The target is the cellobiose-specific IIA component of a Spiroplasma PTS system: MNEKIINVSMELIATSGNAKSLGLSAINMAKEGDFEKSKETLKEAKLELNKVHKIHAELISDEAGGEKLDISLLFIHSQDHLTSAIIILDLAEHLINLYSLNN

The starting binder is a nanobody: QVQLVESGGGLVQAGGSLRLSCAASGFTFSILAWHWYRQAPGKEREWVAAIYSSTGSTHYADSVKGRFTISRDNAKNTVYLQMNSLKPEDTAVYYCNVLIREDDDTAEDYWGQGTQVTVSA

Backbone model:
Amino acid sequence: MNEKIINVSMELIATSGNAKSLGLSAINMAKEGDFEKSKETLKEAKLELNKVHKIHAELISDEAGGEKLDISLLFIHSQDHLTSAIIILDLAEHLINLYSLNN
Amino acid sequence: QVQLVESGGGLVQAGGSLRLSCAASGFTFSILAWHWYRQAPGKEREWVAAIYSSTGSTHYADSVKGRFTISRDNAKNTVYLQMNSLKPEDTAVYYCNVLIREDDDTAEDYWGQGTQVTVSA
Repeated sequence: MNEKIINVSMELIATSGNAKSLGLSAINMAKEGDFEKSKETLKEAKLELNKVHKIHAELISDEAGGEKLDISLLFIHSQDHLTSAIIILDLAEHLINLYSLNN
Repeated sequence: QVQLVESGGGLVQAGGSLRLSCAASGFTFSILAWHWYRQAPGKEREWVAAIYSSTGSTHYADSVKGRFTISRDNAKNTVYLQMNSLKPEDTAVYYCNVLIREDDDTAEDYWGQGTQVTVSA
């Protein structure tokens, strides 16, 4: 297995997991009425996830340019973590807005 | 101007220890995450470890798990990498990467100059 793909997969899992944790915390802050802290925490989560998006975009660009991407179960697993984080942050934004409207 | 000052590299025998440091200055807002990367001769740069500011959580590549410990000193804006039980395959230039918030809606990552770690058999 390519060492680059293993290490990239671990980095994606770590950063995606951290972003998801921040997103869930932001929802809880809004639920408790702490809307300013909630919005700040969600911004932080999105900014951290943007690093993951840059890494992912570079891999896609390399594959489109003719490089073979070495697919493994670990890499597929890392994509599940990334997708989960994206979904959580999208939903978190909507839930936070809903809590703000009901205040 | 954002500045990163790395130190702590050097030559060490297999089984030895080193502690790397990376001190950040010149930023306006805040540090979101600290990363260490390394690049061995003739190889691609690889991620080694991370610590996240808000959660305090730490993460490691499998090849260093149990041997390396990432930590930080928020008062000094410094991240550390304690490297124990060093192996010849740990020989590389180690780079600090710091994700820094630039304003409300943007952050940018910055790279250090790198510090050489050489582990002799």

The site is largely helical, running from the target's Glu11, Ala14, Thr15, Asn18 and Leu22 to a charged stretch where Glu40, Lys43, Glu44, Glu48, Lys51 and Lys54 surround Leu47. Numbering is sequential along each chain, not by an antibody scheme, and every mutation is in the binder. All structures and outcomes here are computed predictions about the interface, not measurements.

What happens if CDR3's Arg101 and Glu102 both change to Asp? Arg101 pairs with target Glu40 and rests on Leu47, while Glu102 has no steady partner. The modelled interface deteriorates. Asp101 pairs with target Lys43 instead, which apparently does not repay the loss of arginine's contacts.

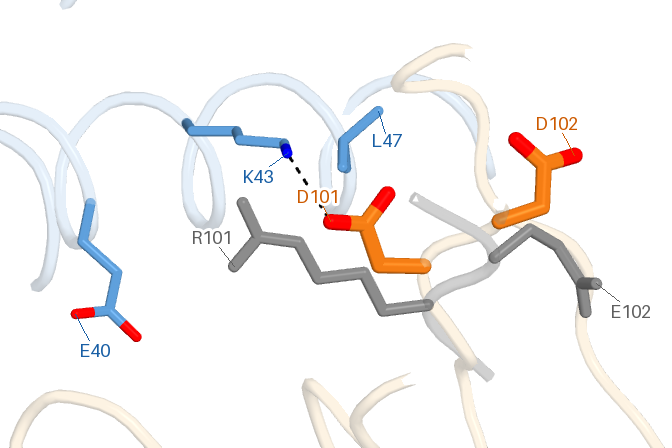
Arg101 to Asp and Glu102 to Asp, with old side chains gray, new ones orange, and target Glu40, Lys43 and Leu47 blue. In every panel, a dashed line is a polar contact in that particular model; the description keeps to bonds found in a majority of the models.

What about Tyr52 to Pro with Asp104 to Ser? In CDR2, Tyr52 hydrogen-bonds to target Thr15 and lies against Asn18; in CDR3, Asp104 pairs with target Lys43 near Glu40. The variant is far less likely to bind, by the model, and cannot be placed reliably. Losing both a ring and a salt bridge may be why.

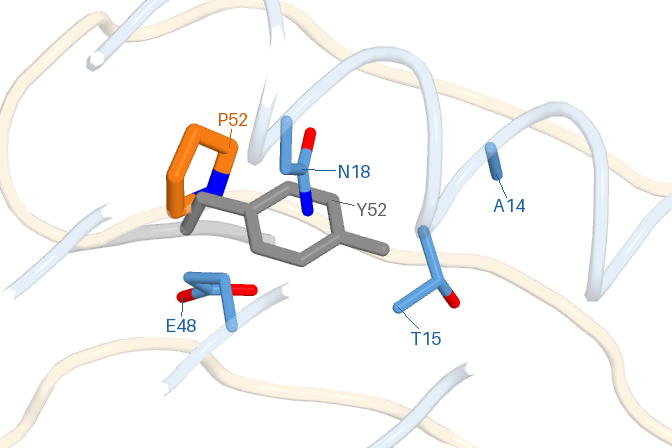
Tyr52 to Pro beside target Thr15 and Asn18.

How does Tyr52 to Val fare alongside Ser57 to Ile, whose serine grazes target Asn18? The pair is predicted to be strongly deleterious, with no dependable binding geometry. Valine may be too short to replace the ring.

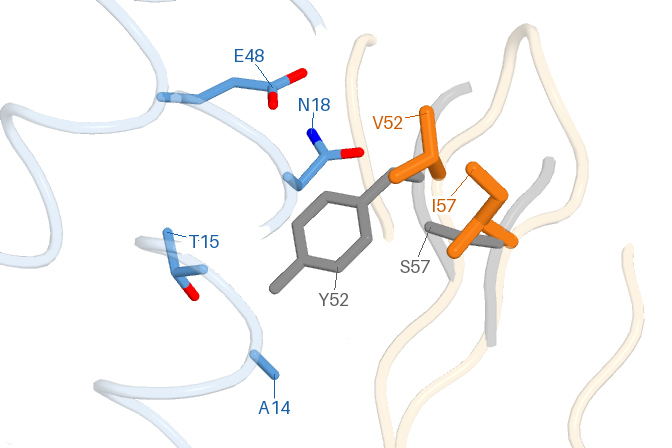
Tyr52 to Val and Ser57 to Ile, overlaid on the earlier pose by target Thr15 and Asn18.

What follows from Ser54 to Ala with Asp105 to Pro? Ser54 hydrogen-bonds to target Glu44, and Asp105 brushes target Lys43 and Leu47. This trial greatly underperforms in silico, leaving the binder's placement uncertain. The missing hydroxyl or a proline-constrained CDR3 could be responsible.

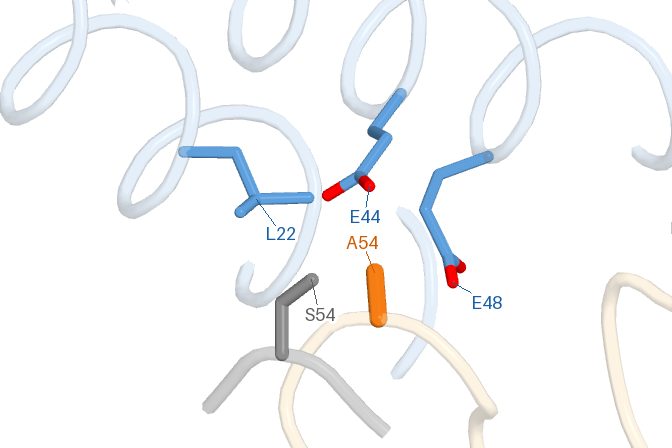
Ser54 to Ala near target Leu22, Glu44 and Glu48.

What of Tyr52 to Phe with Ser54 to Thr, where the old hydroxyls bond to target Thr15 and Glu44 respectively? The modelled interface improves greatly, and this becomes the running best. Phe52 packs against target Ala14, Thr15, Asn18 and Glu48, while Thr54 keeps the Glu44 bond and reaches Leu22. Binder His35 also gains a hydrogen bond to target Lys51. Added packing probably outweighs the lost Thr15 bond, though neither mutation can be credited alone.

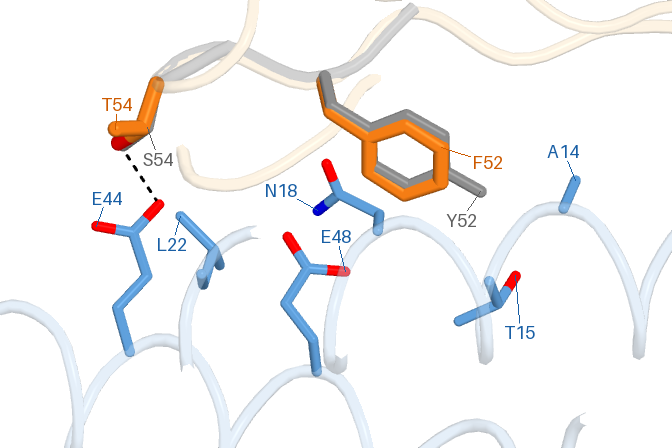
Tyr52 to Phe and Ser54 to Thr among target Thr15, Asn18, Leu22 and Glu44.

How do Thr54 to Ser and Arg101 to Val compare? Thr54 touches target Leu22 and Glu44, and Arg101 spans target Glu40 and Leu47. The pair is expected to reduce affinity sharply, and no clear complex emerges. Plausibly, the smaller residues surrender packing along with the Glu40 salt bridge.

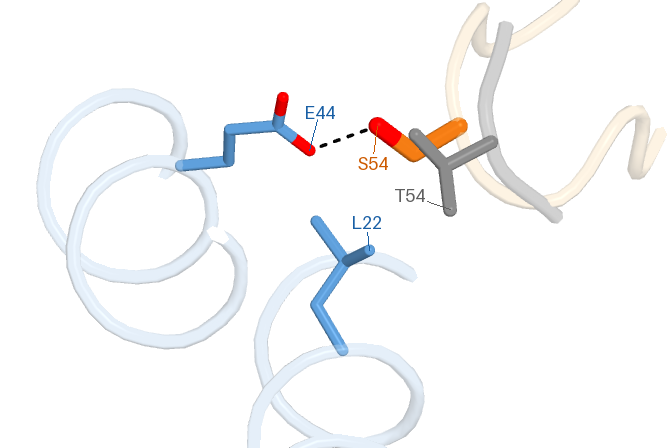
Thr54 to Ser beside target Leu22 and Glu44.

What comes of His35 to Tyr with Asp103 to Ser? CDR1's His35 leans on and hydrogen-bonds to target Lys51, while Asp103 makes no lasting contact. The pair is predicted to be beneficial and joins the running best. Tyr35 keeps the packing without the hydrogen bond, Ser103 stays free, and binder Trp47 and Phe52 lose contact with target Ala14. These contacts do not explain the gain.

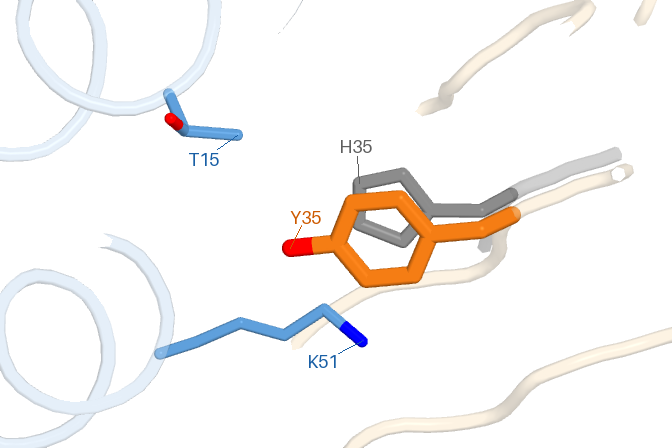
His35 to Tyr near target Thr15 and Lys51.

Do Tyr35 to His and Phe52 to Tyr change the picture? Tyr35 rests on target Lys51, and Phe52 on target Thr15, Asn18 and Glu48. The variant underperforms in silico by a wide margin. His35 still meets Lys51, and Tyr52 hydrogen-bonds to Thr15 instead of packing there. Burying more polar groups may be costly, but the two effects cannot be separated.

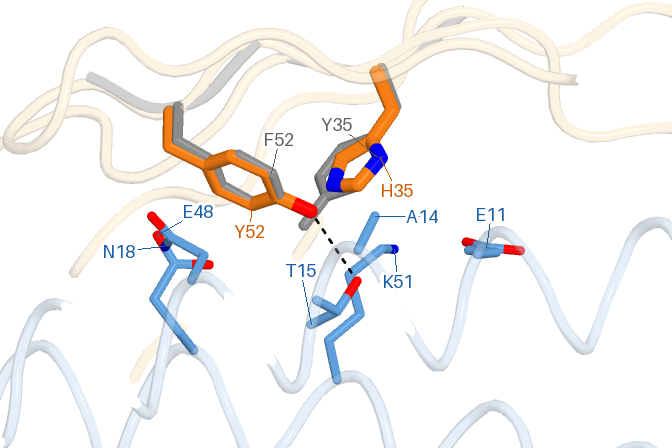
Phe52 to Tyr and Tyr35 to His among target Thr15, Asn18, Glu48 and Lys51.

What about Tyr35 to Glu, against target Lys51, with Thr106 to Leu, at the edge of target Leu47? By the model, binding is much less likely, and no orientation is convincing. An acid may be a poor substitute for ring packing even beside a lysine, though Leu106 could also contribute.

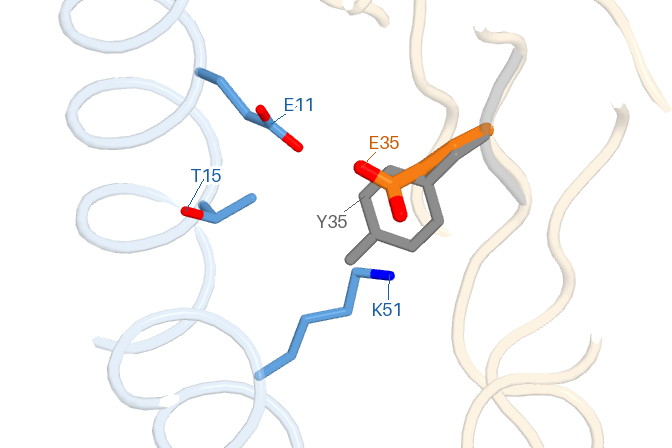
Tyr35 to Glu, overlaid on the earlier pose by target Glu11, Thr15 and Lys51.

How do Thr106 to Phe and Asp109 to Asn fare? Thr106 skims target Leu47, while Asp109 forms salt bridges with target Lys51 and Lys54. The modelled interface deteriorates severely, leaving its contacts unresolved. Neutral asparagine cannot form those bridges, and phenylalanine may crowd the loop.

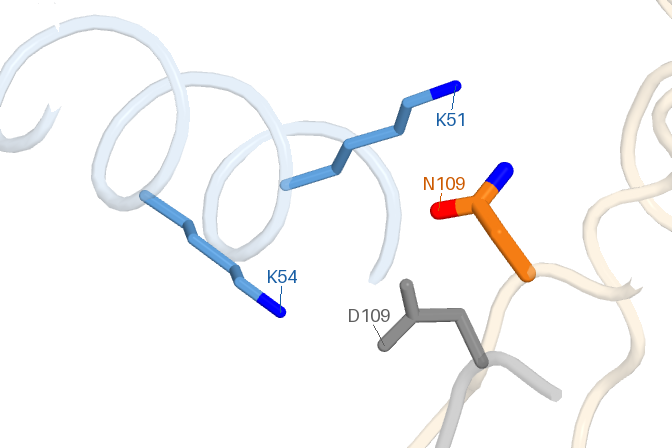
Asp109 to Asn beside target Lys51 and Lys54.

What results from Leu32 to Tyr with Glu108 to Ser? Leu32 sits against target Glu44 and Leu47, and Glu108 pairs with target Lys54. The mutations are predicted to be highly deleterious. The binder shifts, and neither new residue holds a steady contact. Tyrosine may be too bulky here, while serine gives up the charge pairing.

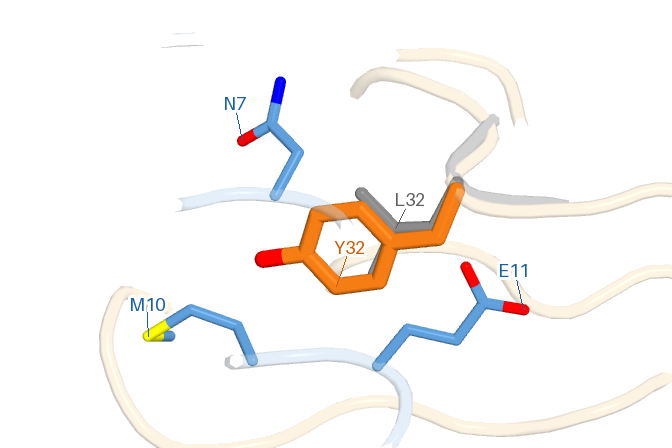
Leu32 to Tyr, with the old binder overlaid on the new pose and target Asn7, Met10 and Glu11 drawn.

What about Phe52 to Ile with Ser57 to Arg? Phe52 covers target Thr15, Asn18 and Glu48, and Ser57 now hydrogen-bonds to Asn18. This trial is expected to reduce affinity greatly and yields no trustworthy arrangement. Isoleucine may not reproduce the ring's flat surface, and arginine may not fit.

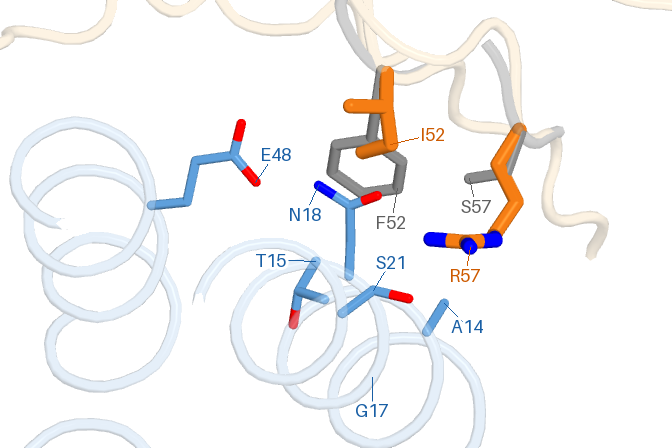
Phe52 to Ile and Ser57 to Arg, overlaid on the earlier pose by target Thr15, Asn18 and Ser21.

What do Asp104 to Glu and Asp109 to Ser do? Asp104 pairs with target Lys43, and Asp109 with target Lys51 and Lys54. The variant underperforms in silico. Glu104 keeps its salt bridge, but Ser109 only grazes Lys51, whose hydrogen bond passes from binder Asn97 to binder Tyr37. The charge lost at 109 seems the likelier cause.

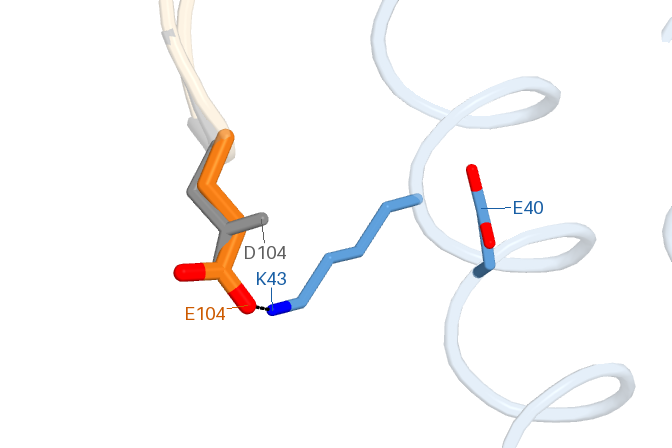
Asp104 to Glu near target Glu40 and Lys43.

How does Phe52 to Tyr, over target Thr15, combine with Arg101 to Ile, at target Glu40 and Leu47? The combination is predicted to be deleterious. Tyr52 hydrogen-bonds to Thr15's side chain and backbone, while Ile101 keeps only the Leu47 contact. The new bonds apparently do not offset the lost Thr15 packing and Glu40 salt bridge.

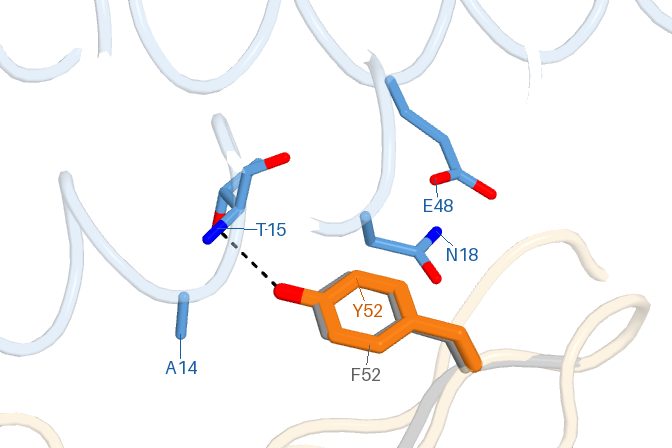
Phe52 to Tyr beside target Thr15, Asn18 and Glu48.

What happens with Thr54 to Phe and Asp104 to Trp? Thr54 meets target Leu22 and Glu44, and Asp104 holds target Lys43. The variant is far less likely to bind, by the model, and finds no settled position. The large rings cannot supply the same polar interactions and may also clash.

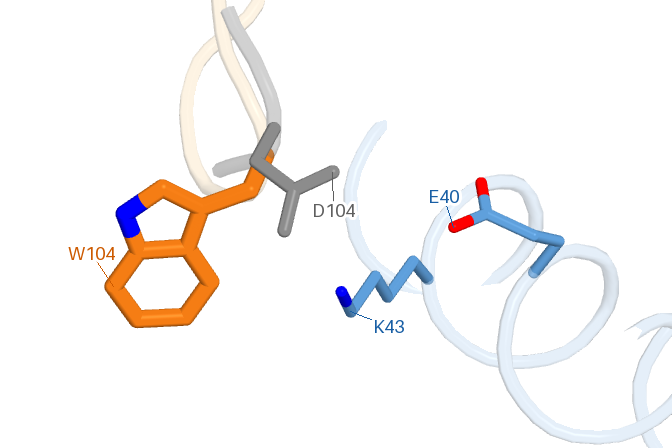
Asp104 to Trp, overlaid on the earlier pose by target Glu40 and Lys43.

What of Tyr35 to Asp and Asp104 to Thr, which replace partners of target Lys51 and Lys43 respectively? The modelled interface deteriorates sharply, with no reliable contacts to inspect. Removing ring packing and a salt bridge together is a plausible cause.

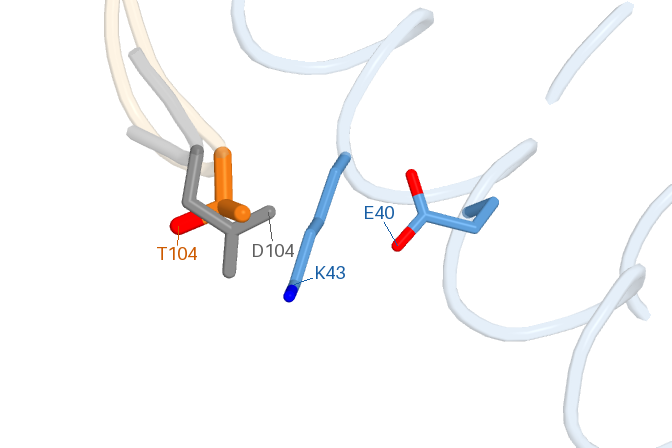
Asp104 to Thr, overlaid on the earlier pose by target Glu40 and Lys43.

How do Leu99 to Val and Asp109 to Leu compare? Leu99 lies against target Glu48 and Lys51, while Asp109 bridges Lys51 and Lys54. They are expected to reduce affinity substantially, and the docking becomes uncertain. The lysines lose an acidic partner, and valine may not reach far enough.

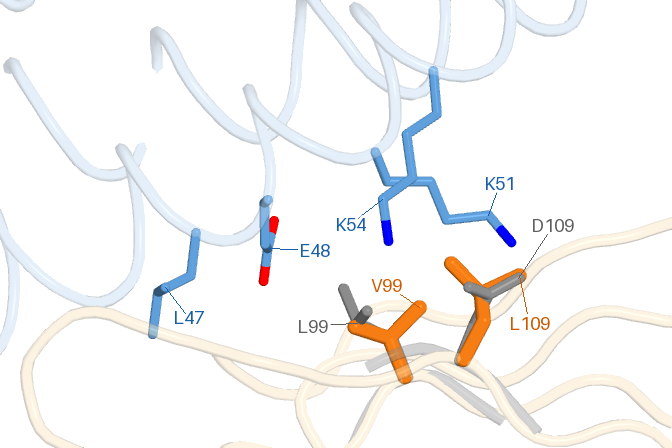
Asp109 to Leu and Leu99 to Val, overlaid on the earlier pose by target Glu48, Lys51 and Lys54.

What follows from Phe52 to Ala with Ala107 to Ile? Phe52 contacts target Thr15, Asn18 and Glu48, and Ala107 sits on target Leu47. The pair is predicted to be strongly deleterious, with no well-defined complex. Alanine probably leaves a gap, while isoleucine may overfill its space.

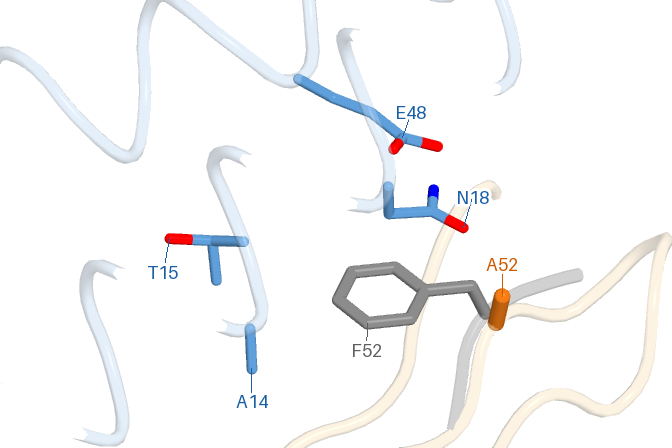
Phe52 to Ala, overlaid on the earlier pose by target Thr15, Asn18 and Glu48.

The overall best design carries His35 to Tyr, Tyr52 to Phe, Ser54 to Thr and Asp103 to Ser. It far outperforms the start in silico, with a confidently predicted interface.

Its sequence is: QVQLVESGGGLVQAGGSLRLSCAASGFTFSILAWYWYRQAPGKEREWVAAIFSTTGSTHYADSVKGRFTISRDNAKNTVYLQMNSLKPEDTAVYYCNVLIRESDDTAEDYWGQGTQVTVSA

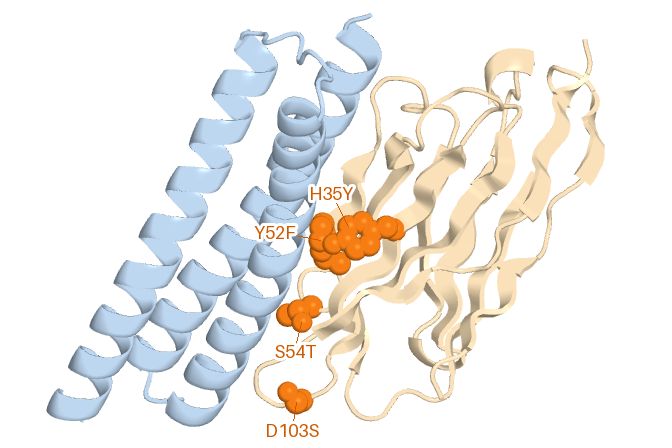
The final complex, with the target pale blue, the binder pale orange and the mutated side chains as orange spheres.

Against this target, the predictions favor aromatic packing flanked by matched charges. They prefer binder Phe52 over target Thr15, Asn18 and Glu48, and binder Tyr35 against target Lys51. At binder position 54, threonine offers both a hydroxyl for target Glu44 and a methyl group for Leu22. In CDR3, they favor Arg101 opposite target Glu40, an acid at 104 for target Lys43, and acids at 108 and 109 for target Lys54, with 109 also reaching Lys51. Binder Leu32, Leu99 and Ala107 supply aliphatic packing around target Leu47 and Glu48. The binder's framework Tyr37 and Trp47 meet target Glu11, though no trial tests them.

The predictions disfavor designs with a nonaromatic residue at binder position 52, an acid at 35, no charge at 101 or 109, or added bulk at 32, 57 or 107, as well as large rings at 54 and 104. Because every trial pairs two mutations, each single-position preference remains an inference.